# Fitting a nanobody to an acidic surface of a response regulator

A surface that mixes carboxylates with hydrophobic side chains poses a chemical problem: a binder must cover the nonpolar groups while leaving each nearby charge either in water or with a partner. The site considered here, formed by helices and a loop on a response regulator receiver protein from Geovibrionaceae, is of this kind. All structures below are models, and every gain, loss or lack of change is estimated by computation rather than measured.

Target sequence: MAYRILLAEDNEMEQSALKDIFTSEGYQVDSVSNGLFALDKVKDNEYHLIVTDLVMPVSDGIQFLYSLSSLDREIPVIVLTGYDNIENMLSAYQMGAIDVLYKPYDVDKLLDLCRKILENRI

Starting nanobody: QLQLVESGGGLVQAGGSMRLSCAASGFIYIPYMGWHRQAPGKQRELVAKIMGGITNYDDSVKGRFTISRDNTKNTVYLQMNSLKVEDTAVYYCAASRQLGGDSFDYWGQGTQVTVSS

The two are predicted to dock like this:
């Protein structure tokens, strides 16, 4: 049984590259381009990991993460970000399963983080 | 280290076609590849880039050039059609192992393309 990742990414080139990368690693990937679509997917599907760059200090992505915390499911999240202050902001929302990876990032580092997170679920 | 080797350059008459190839070695995954060119007396400029099957082109070559890649060989191609004298330049293959940036980390030695009238 393959792990299922929700990719929430609004940059078309990065989304396509990440879909290819995750698929080649054997993951099942659904992708969405905004927080509202991401929330709809989570409500209708079970995901083992969420990877997103939609989280910004003032954005729909923050609202998406906040809405996740109100669900009776804890899903690990990797936030991909260019904002150097994001970790302090995210700690204020007290989501326990959020990891941050700063842009630009190495593909190998992202994949290592994904494996570490997903291995800990068994 | 990632190594990039260009091939396929040379002399071609205006209106003609040419295909450049770039073989990348040293990594299993190279998410970001592209082509730049530098004409005599000019700055190096982006020609085309490809990431995850999505392509982007400089306006000066749109409709005439096509970038493509073979992920099984980590090879990127530039098909150049309807060549013009102003396309004369050294063409460089470029790549990055990183996502979320806009820069290339690795460069080939370049291959000369000369378009004669």
């Amino acid at each position: 049984m393959a792990y299922r990742i929700l990719l929430a990414e609004d940059n078309e080139m990065e989304q396509s590259a990440l879909k290819d990368i995750f698929t080649s690693e054997g993951y099942q990937v659904d992708s969405v381009s905004n927080g509202l679509f991401a929330l709809d997917k989570v409500k209708d599907n079970e995901y083992h990991l969420i990877v997103t760059d939609l989280v910004m200090p003032v954005s729909d992505g923050i609202q998406f993460l906040y809405s996740l915390s109100s669900l009776d499911r804890e899903i690990p999240v990797i936030v991909l970000t260019g904002y150097d202050n994001i970790e302090n902001m995210l700690s204020a929302y007290q989501m326990g399963a959020i990891d941050v990876l700063y842009k630009p990032y190495d593909v190998d580092k992202l994949l290592d983080l994904c494996r570490k997170i997903l291995e800990n679920r068994i | 280290q990632l190594q990039l080797v260009e091939s396929g350059g040379g002399l071609v008459q205006a209106g003609g076609s040419m295909r450049l190839s770039c073989a990348a070695s040293g990594f299993i995954y190279i998410p970001y590849m592209g082509w730049h060119r530098q004409a005599p007396g000019k700055q190096r400029e982006l020609v085309a880039k490809i990431m995850g099957g999505i392509t982007n082109y400089d306006d000066s070559v749109k409709g005439r050039f096509t970038i493509s890649r073979d992920n099984t060989k980590n090879t990127v191609y530039l098909q150049m059609n309807s060549l013009k004298v102003e396309d004369t330049a050294v063409y460089y293959c470029a790549a990055s192992r990183q996502l979320g940036g806009d820069s290339f980390d690795y460069w080939g030695q370049g291959t000369q393309v000369t378009v004669s009238s």

Residues are numbered sequentially along each chain, without an antibody numbering scheme. Each variant is compared with its parent, the best nanobody so far, and its mutations are carried forward only if it outperforms that parent.

## The binding loops against the target's helix and loop

Nanobody G52, in CDR2, hydrogen-bonds through its backbone to target S16. The mutation G52→Y underperforms in silico. No reliable binding geometry emerges, but a backbone this close to the helix may leave little room for a ring.

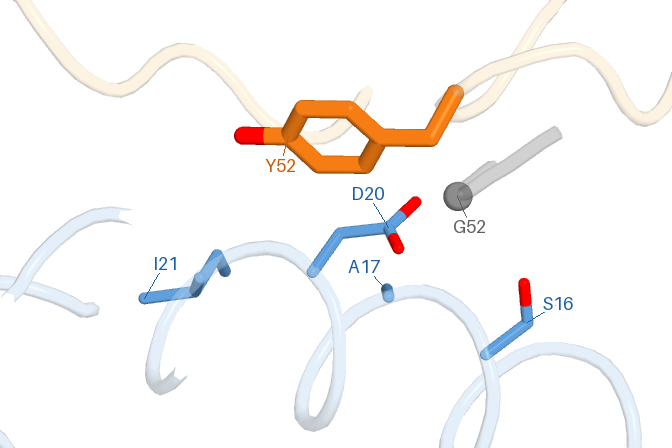
G52→Y beside target S16, A17, D20 and I21, with the old residue gray, the new one orange and the target's residues blue. Dashes in these pictures mark polar contacts in a single prediction; the discussion ignores those that don't recur across predictions.

The next variant combines P31→Y in CDR1, where proline rests on target V107, with Q98→Y in CDR3, where glutamine lies along target P104, Y105 and D106. Predicted affinity is lower. The complex is too uncertain to interpret, and either tyrosine could be responsible.

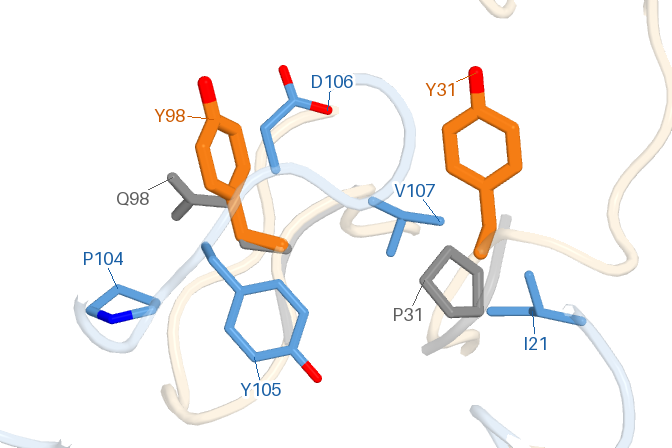
P31→Y and Q98→Y with target I21 and P104 through V107.

M51→L alters a CDR2 residue touching target M13, E14 and A17, while the accompanying G101→R replaces a CDR3 glycine that grazes target P104. This pair underperforms the parent in silico. Its contacts cannot be assigned; leucine's different shape and the loss of glycine's flexibility are both possible causes.

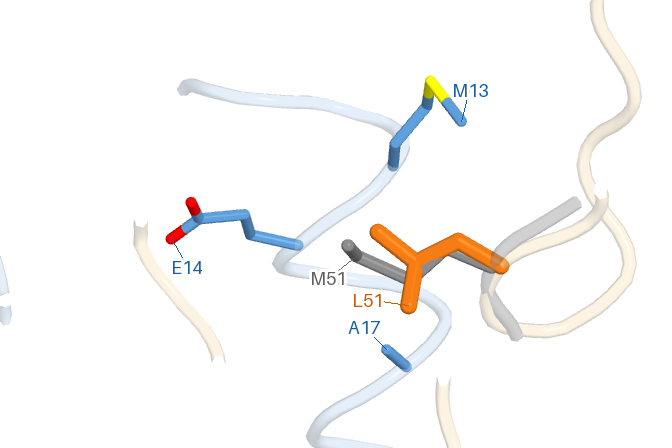
M51→L with target M13, E14 and A17.

I50→V and G101→W change residues that only brush target M13 and P104, respectively. The variant has lower predicted affinity and no dependable placement on the target. Both replacements of G101 thus accompany losses, which suggests a need for glycine, although neither is tested alone.

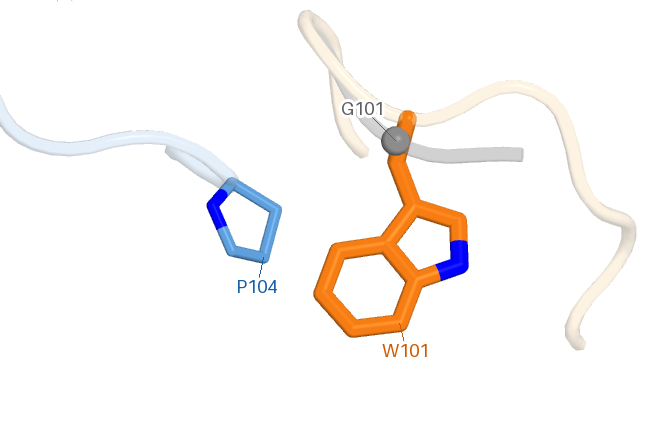
G101→W near target P104.

F27→I changes a CDR1 residue with no lasting target contact, and M51→V shortens the side chain lying across target M13, E14 and A17. Together they outperform the starting design in silico, and this variant becomes the parent. V51 touches only target M13, while nanobody L99 gains contact with target A17. The compact valine may let the loops settle differently against the helix, though this comparison cannot separate the two mutations.

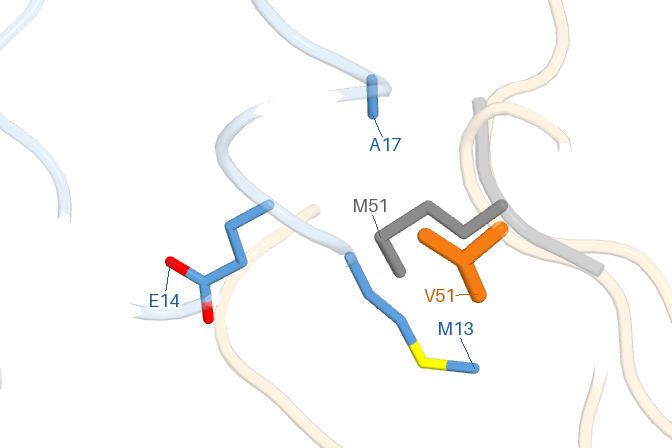
M51→V with target M13, E14 and A17.

## CDR3, CDR1 and the acidic patch

Nanobody R97 forms a salt bridge with target D108 and a backbone-to-backbone hydrogen bond with target V107. With R97→N, predicted affinity is far lower. The new contacts are uncertain, but a short, neutral asparagine cannot keep the ion pair, which probably helps anchor CDR3.

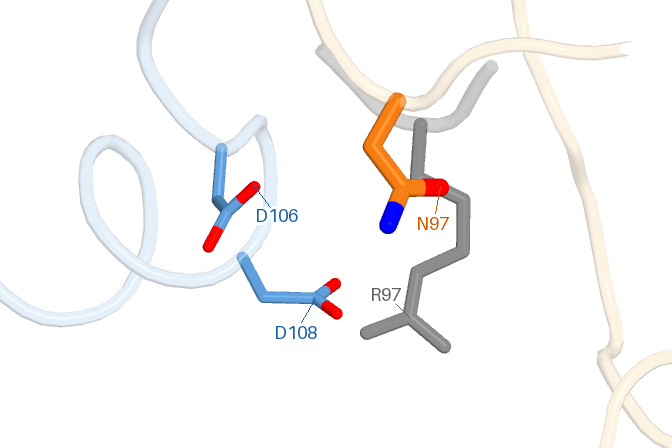
R97→N, overlaid on the parent's pose, with target D106 and D108.

Next door, Q98→R replaces a glutamine that lies against target P104, Y105 and D106 and, in this parent, hydrogen-bonds to D106. Predicted affinity is essentially unchanged, so the parent stays. Arginine touches Y105 and D106 without forming a salt bridge, which may be why its charge brings no benefit.

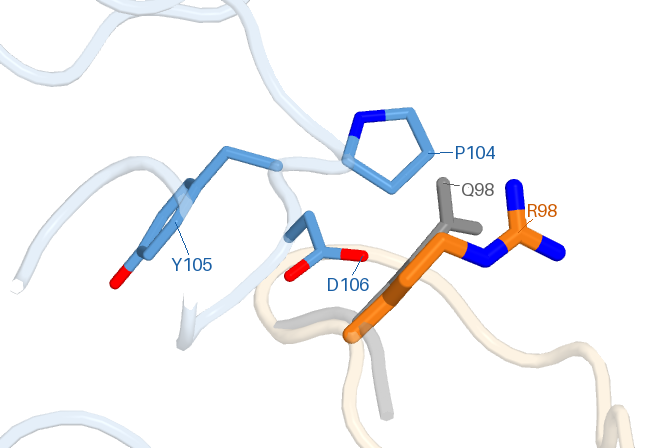
Q98→R with target P104, Y105 and D106.

The same Q98→R is then combined with two CDR1 mutations: I28→S, at a position without a stable target contact, and Y29→R, where tyrosine touches target I21. The variant outperforms its parent in silico, and all three mutations are kept. R29 retains I21, reaches target L111 and forms salt bridges with target E25 and D108. S28 makes no regular contact, and R98 rests on target P104 and Y105. Since Q98→R alone is neutral, R29 is the likeliest contributor, though it is not isolated. Its methylene groups can cover nonpolar residues while its guanidinium meets the carboxylates.

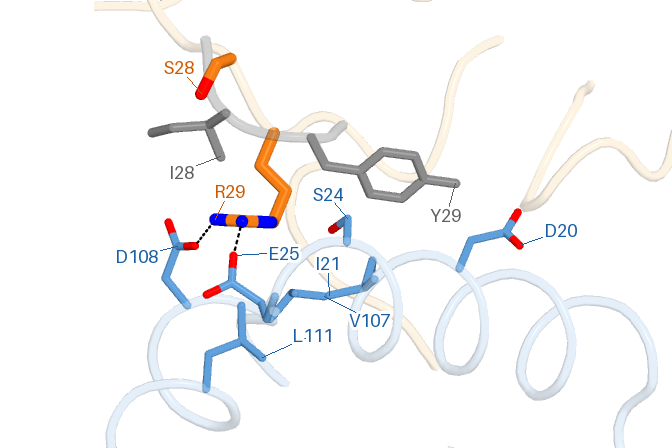
Y29→R and I28→S, with target residues including I21, E25, D108 and L111.

Nanobody Y32 has no persistent contact with the target. Predicted affinity is higher with Y32→I, which joins the parent. Isoleucine makes no lasting contact either, so the interface does not explain the gain; an effect on loop shape is one possibility.

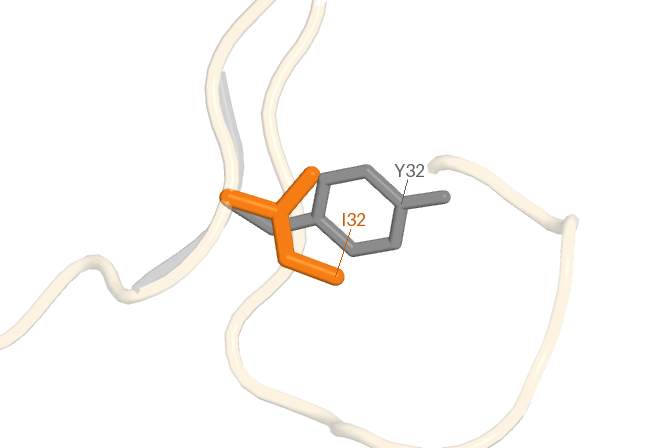
Y32→I, with no target residue near enough to draw.

## CDR3 and its neighbours around target Y105

K49→V changes a residue touching target M13. It is paired with L99→F, at a leucine that sits among target A17, L18, Y105 and V107 and hydrogen-bonds to Y105 backbone to backbone. The variant underperforms severely in silico and yields no trustworthy complex. A rigid ring may overfill the space that leucine occupies, although losing K49 could also matter.

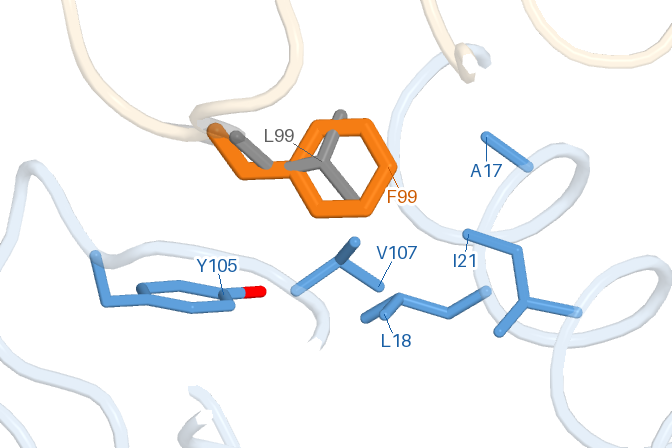
L99→F among target A17, L18, I21, Y105 and V107.

R98→Y exchanges the arginine lying along target P104, Y105 and D106 for an aromatic residue. It performs on a par with the parent in silico and is not retained. Tyrosine touches the same residues, while nanobody R29 gains packing against target E25 and loses it against V107. Positive charge appears dispensable at position 98.

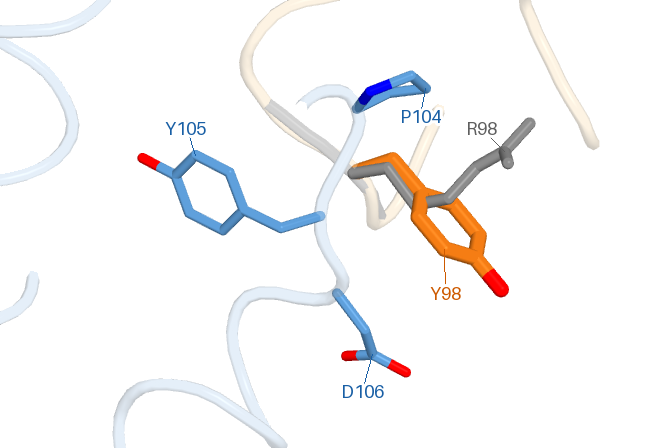
R98→Y with target P104, Y105 and D106.

G52→H and G100→W replace two glycines, the first hydrogen-bonded to target S16 and the second in light contact with target E14, K103 and P104. Predicted affinity is much lower. The binding mode is unresolved, but bulky side chains could crowd the target or distort turns that rely on glycine.

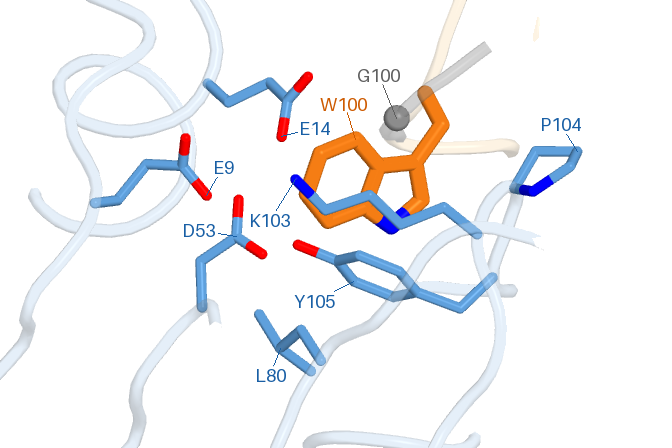
G100→W, overlaid on the parent's pose, with target residues including E14, K103, P104 and Y105.

S28→I restores isoleucine at a position lacking steady contact, while R98→F again replaces the arginine on target P104, Y105 and D106. There is little change in predicted affinity, and neither mutation is kept. I28 finds no stable partner and F98 preserves the loop contacts, suggesting that several sizeable side chains serve equally at position 98.

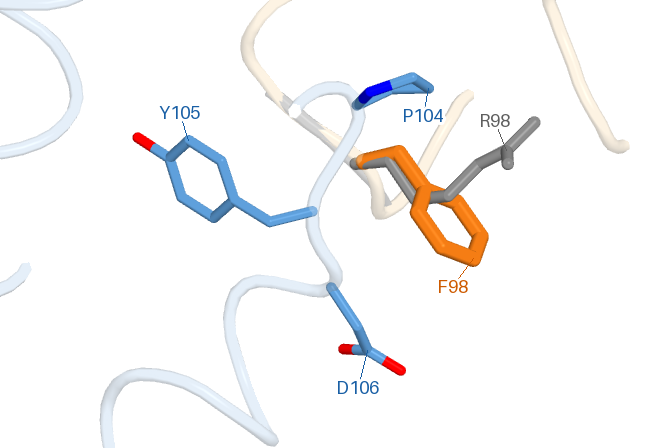
R98→F with target P104, Y105 and D106.

## CDR2 and CDR1 along the helical face

V51→M returns methionine to a position where valine touches only target M13. The reversion underperforms in silico, even though methionine regains contact with target E14 and A17. This single mutation shows that valine itself is favored in this parent. Touching more of the helix need not help, perhaps because a long, flexible side chain is costly to order.

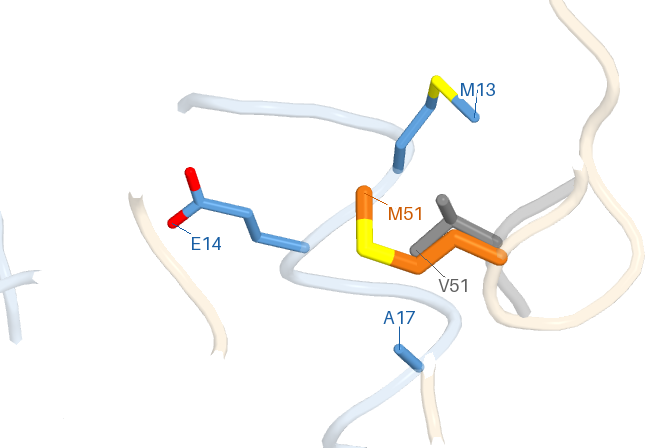
V51→M with target M13, E14 and A17.

R29→Y replaces the arginine that covers target I21, V107 and L111 and pairs with E25 and D108, while R98→N shortens the residue on target P104, Y105 and D106. The variant underperforms by a wide margin in silico. Y29 touches only I21, N98 touches only Y105, and nanobody R97 loses a salt bridge that it makes to target D106 in the parent. Given the tolerance seen at position 98, losing R29 probably matters most, but asparagine may also be too short there.

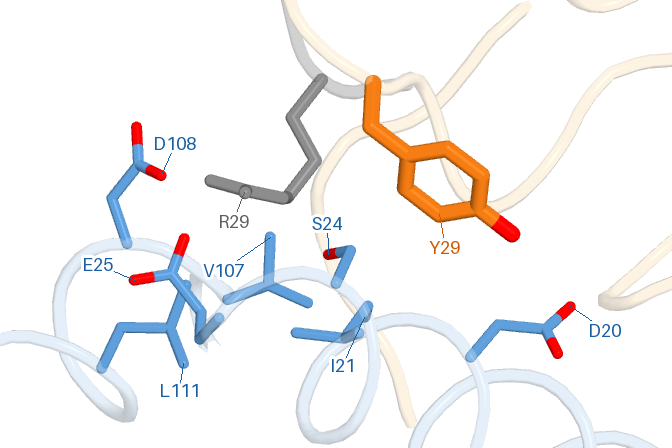
R29→Y with target residues including I21, E25, V107, D108 and L111.

In CDR2, I54 lies against target E12, M13 and S16. Predicted affinity is lower for I54→Q, and the parent stands. Glutamine keeps only the M13 contact, suggesting that its polar amide fits this part of the helix less well than a branched hydrocarbon.

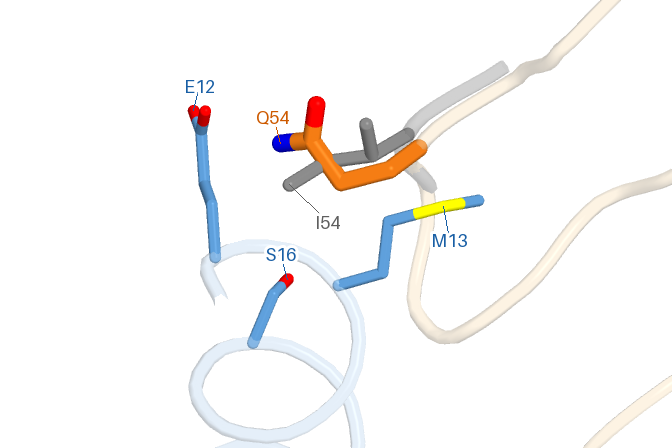
I54→Q with target E12, M13 and S16.

## The interface as a whole

The best design carries F27→I, I28→S, Y29→R, Y32→I, M51→V and Q98→R. It far outperforms the starting nanobody in silico, and its interface is modelled with moderate confidence.

Final nanobody: QLQLVESGGGLVQAGGSMRLSCAASGISRIPIMGWHRQAPGKQRELVAKIVGGITNYDDSVKGRFTISRDNTKNTVYLQMNSLKVEDTAVYYCAASRRLGGDSFDYWGQGTQVTVSS

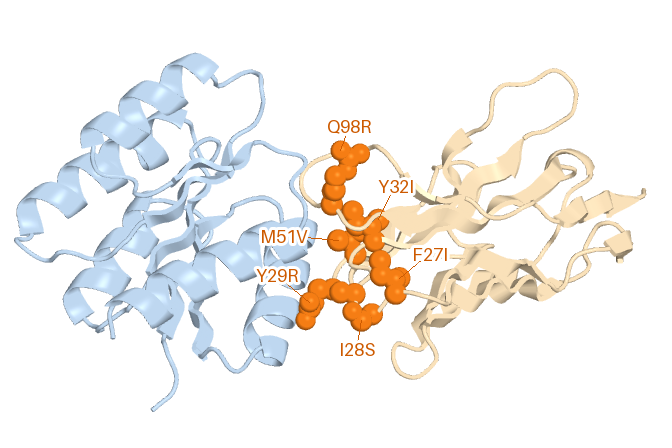
The final complex, with the target pale blue, the nanobody pale orange and the side chains that differ from the start as orange spheres.

The predictions favor arginine where it can pair with the target's acids: nanobody R29 with E25 and D108, and R97 with D106 and D108. In the modelled complex, nanobody L99 fills the nonpolar space among target A17, L18, Y105 and V107, and P31 also rests on V107. Backbone hydrogen bonds from R97 and L99 tie CDR3 to the target's main chain. Around target M13, the favored nanobody side chains are branched and aliphatic, namely V51 and I54. Position 98 accepts glutamine, arginine, tyrosine or phenylalanine, and isoleucine is preferred to tyrosine at position 32 for reasons the contacts do not reveal.

The predictions argue against removing the salt-bridging arginines, restoring methionine at position 51 or placing glutamine at 54. They also discourage bulky replacements of nanobody G52 and, on the weaker evidence of combined mutations, of P31, L99, G100 and G101.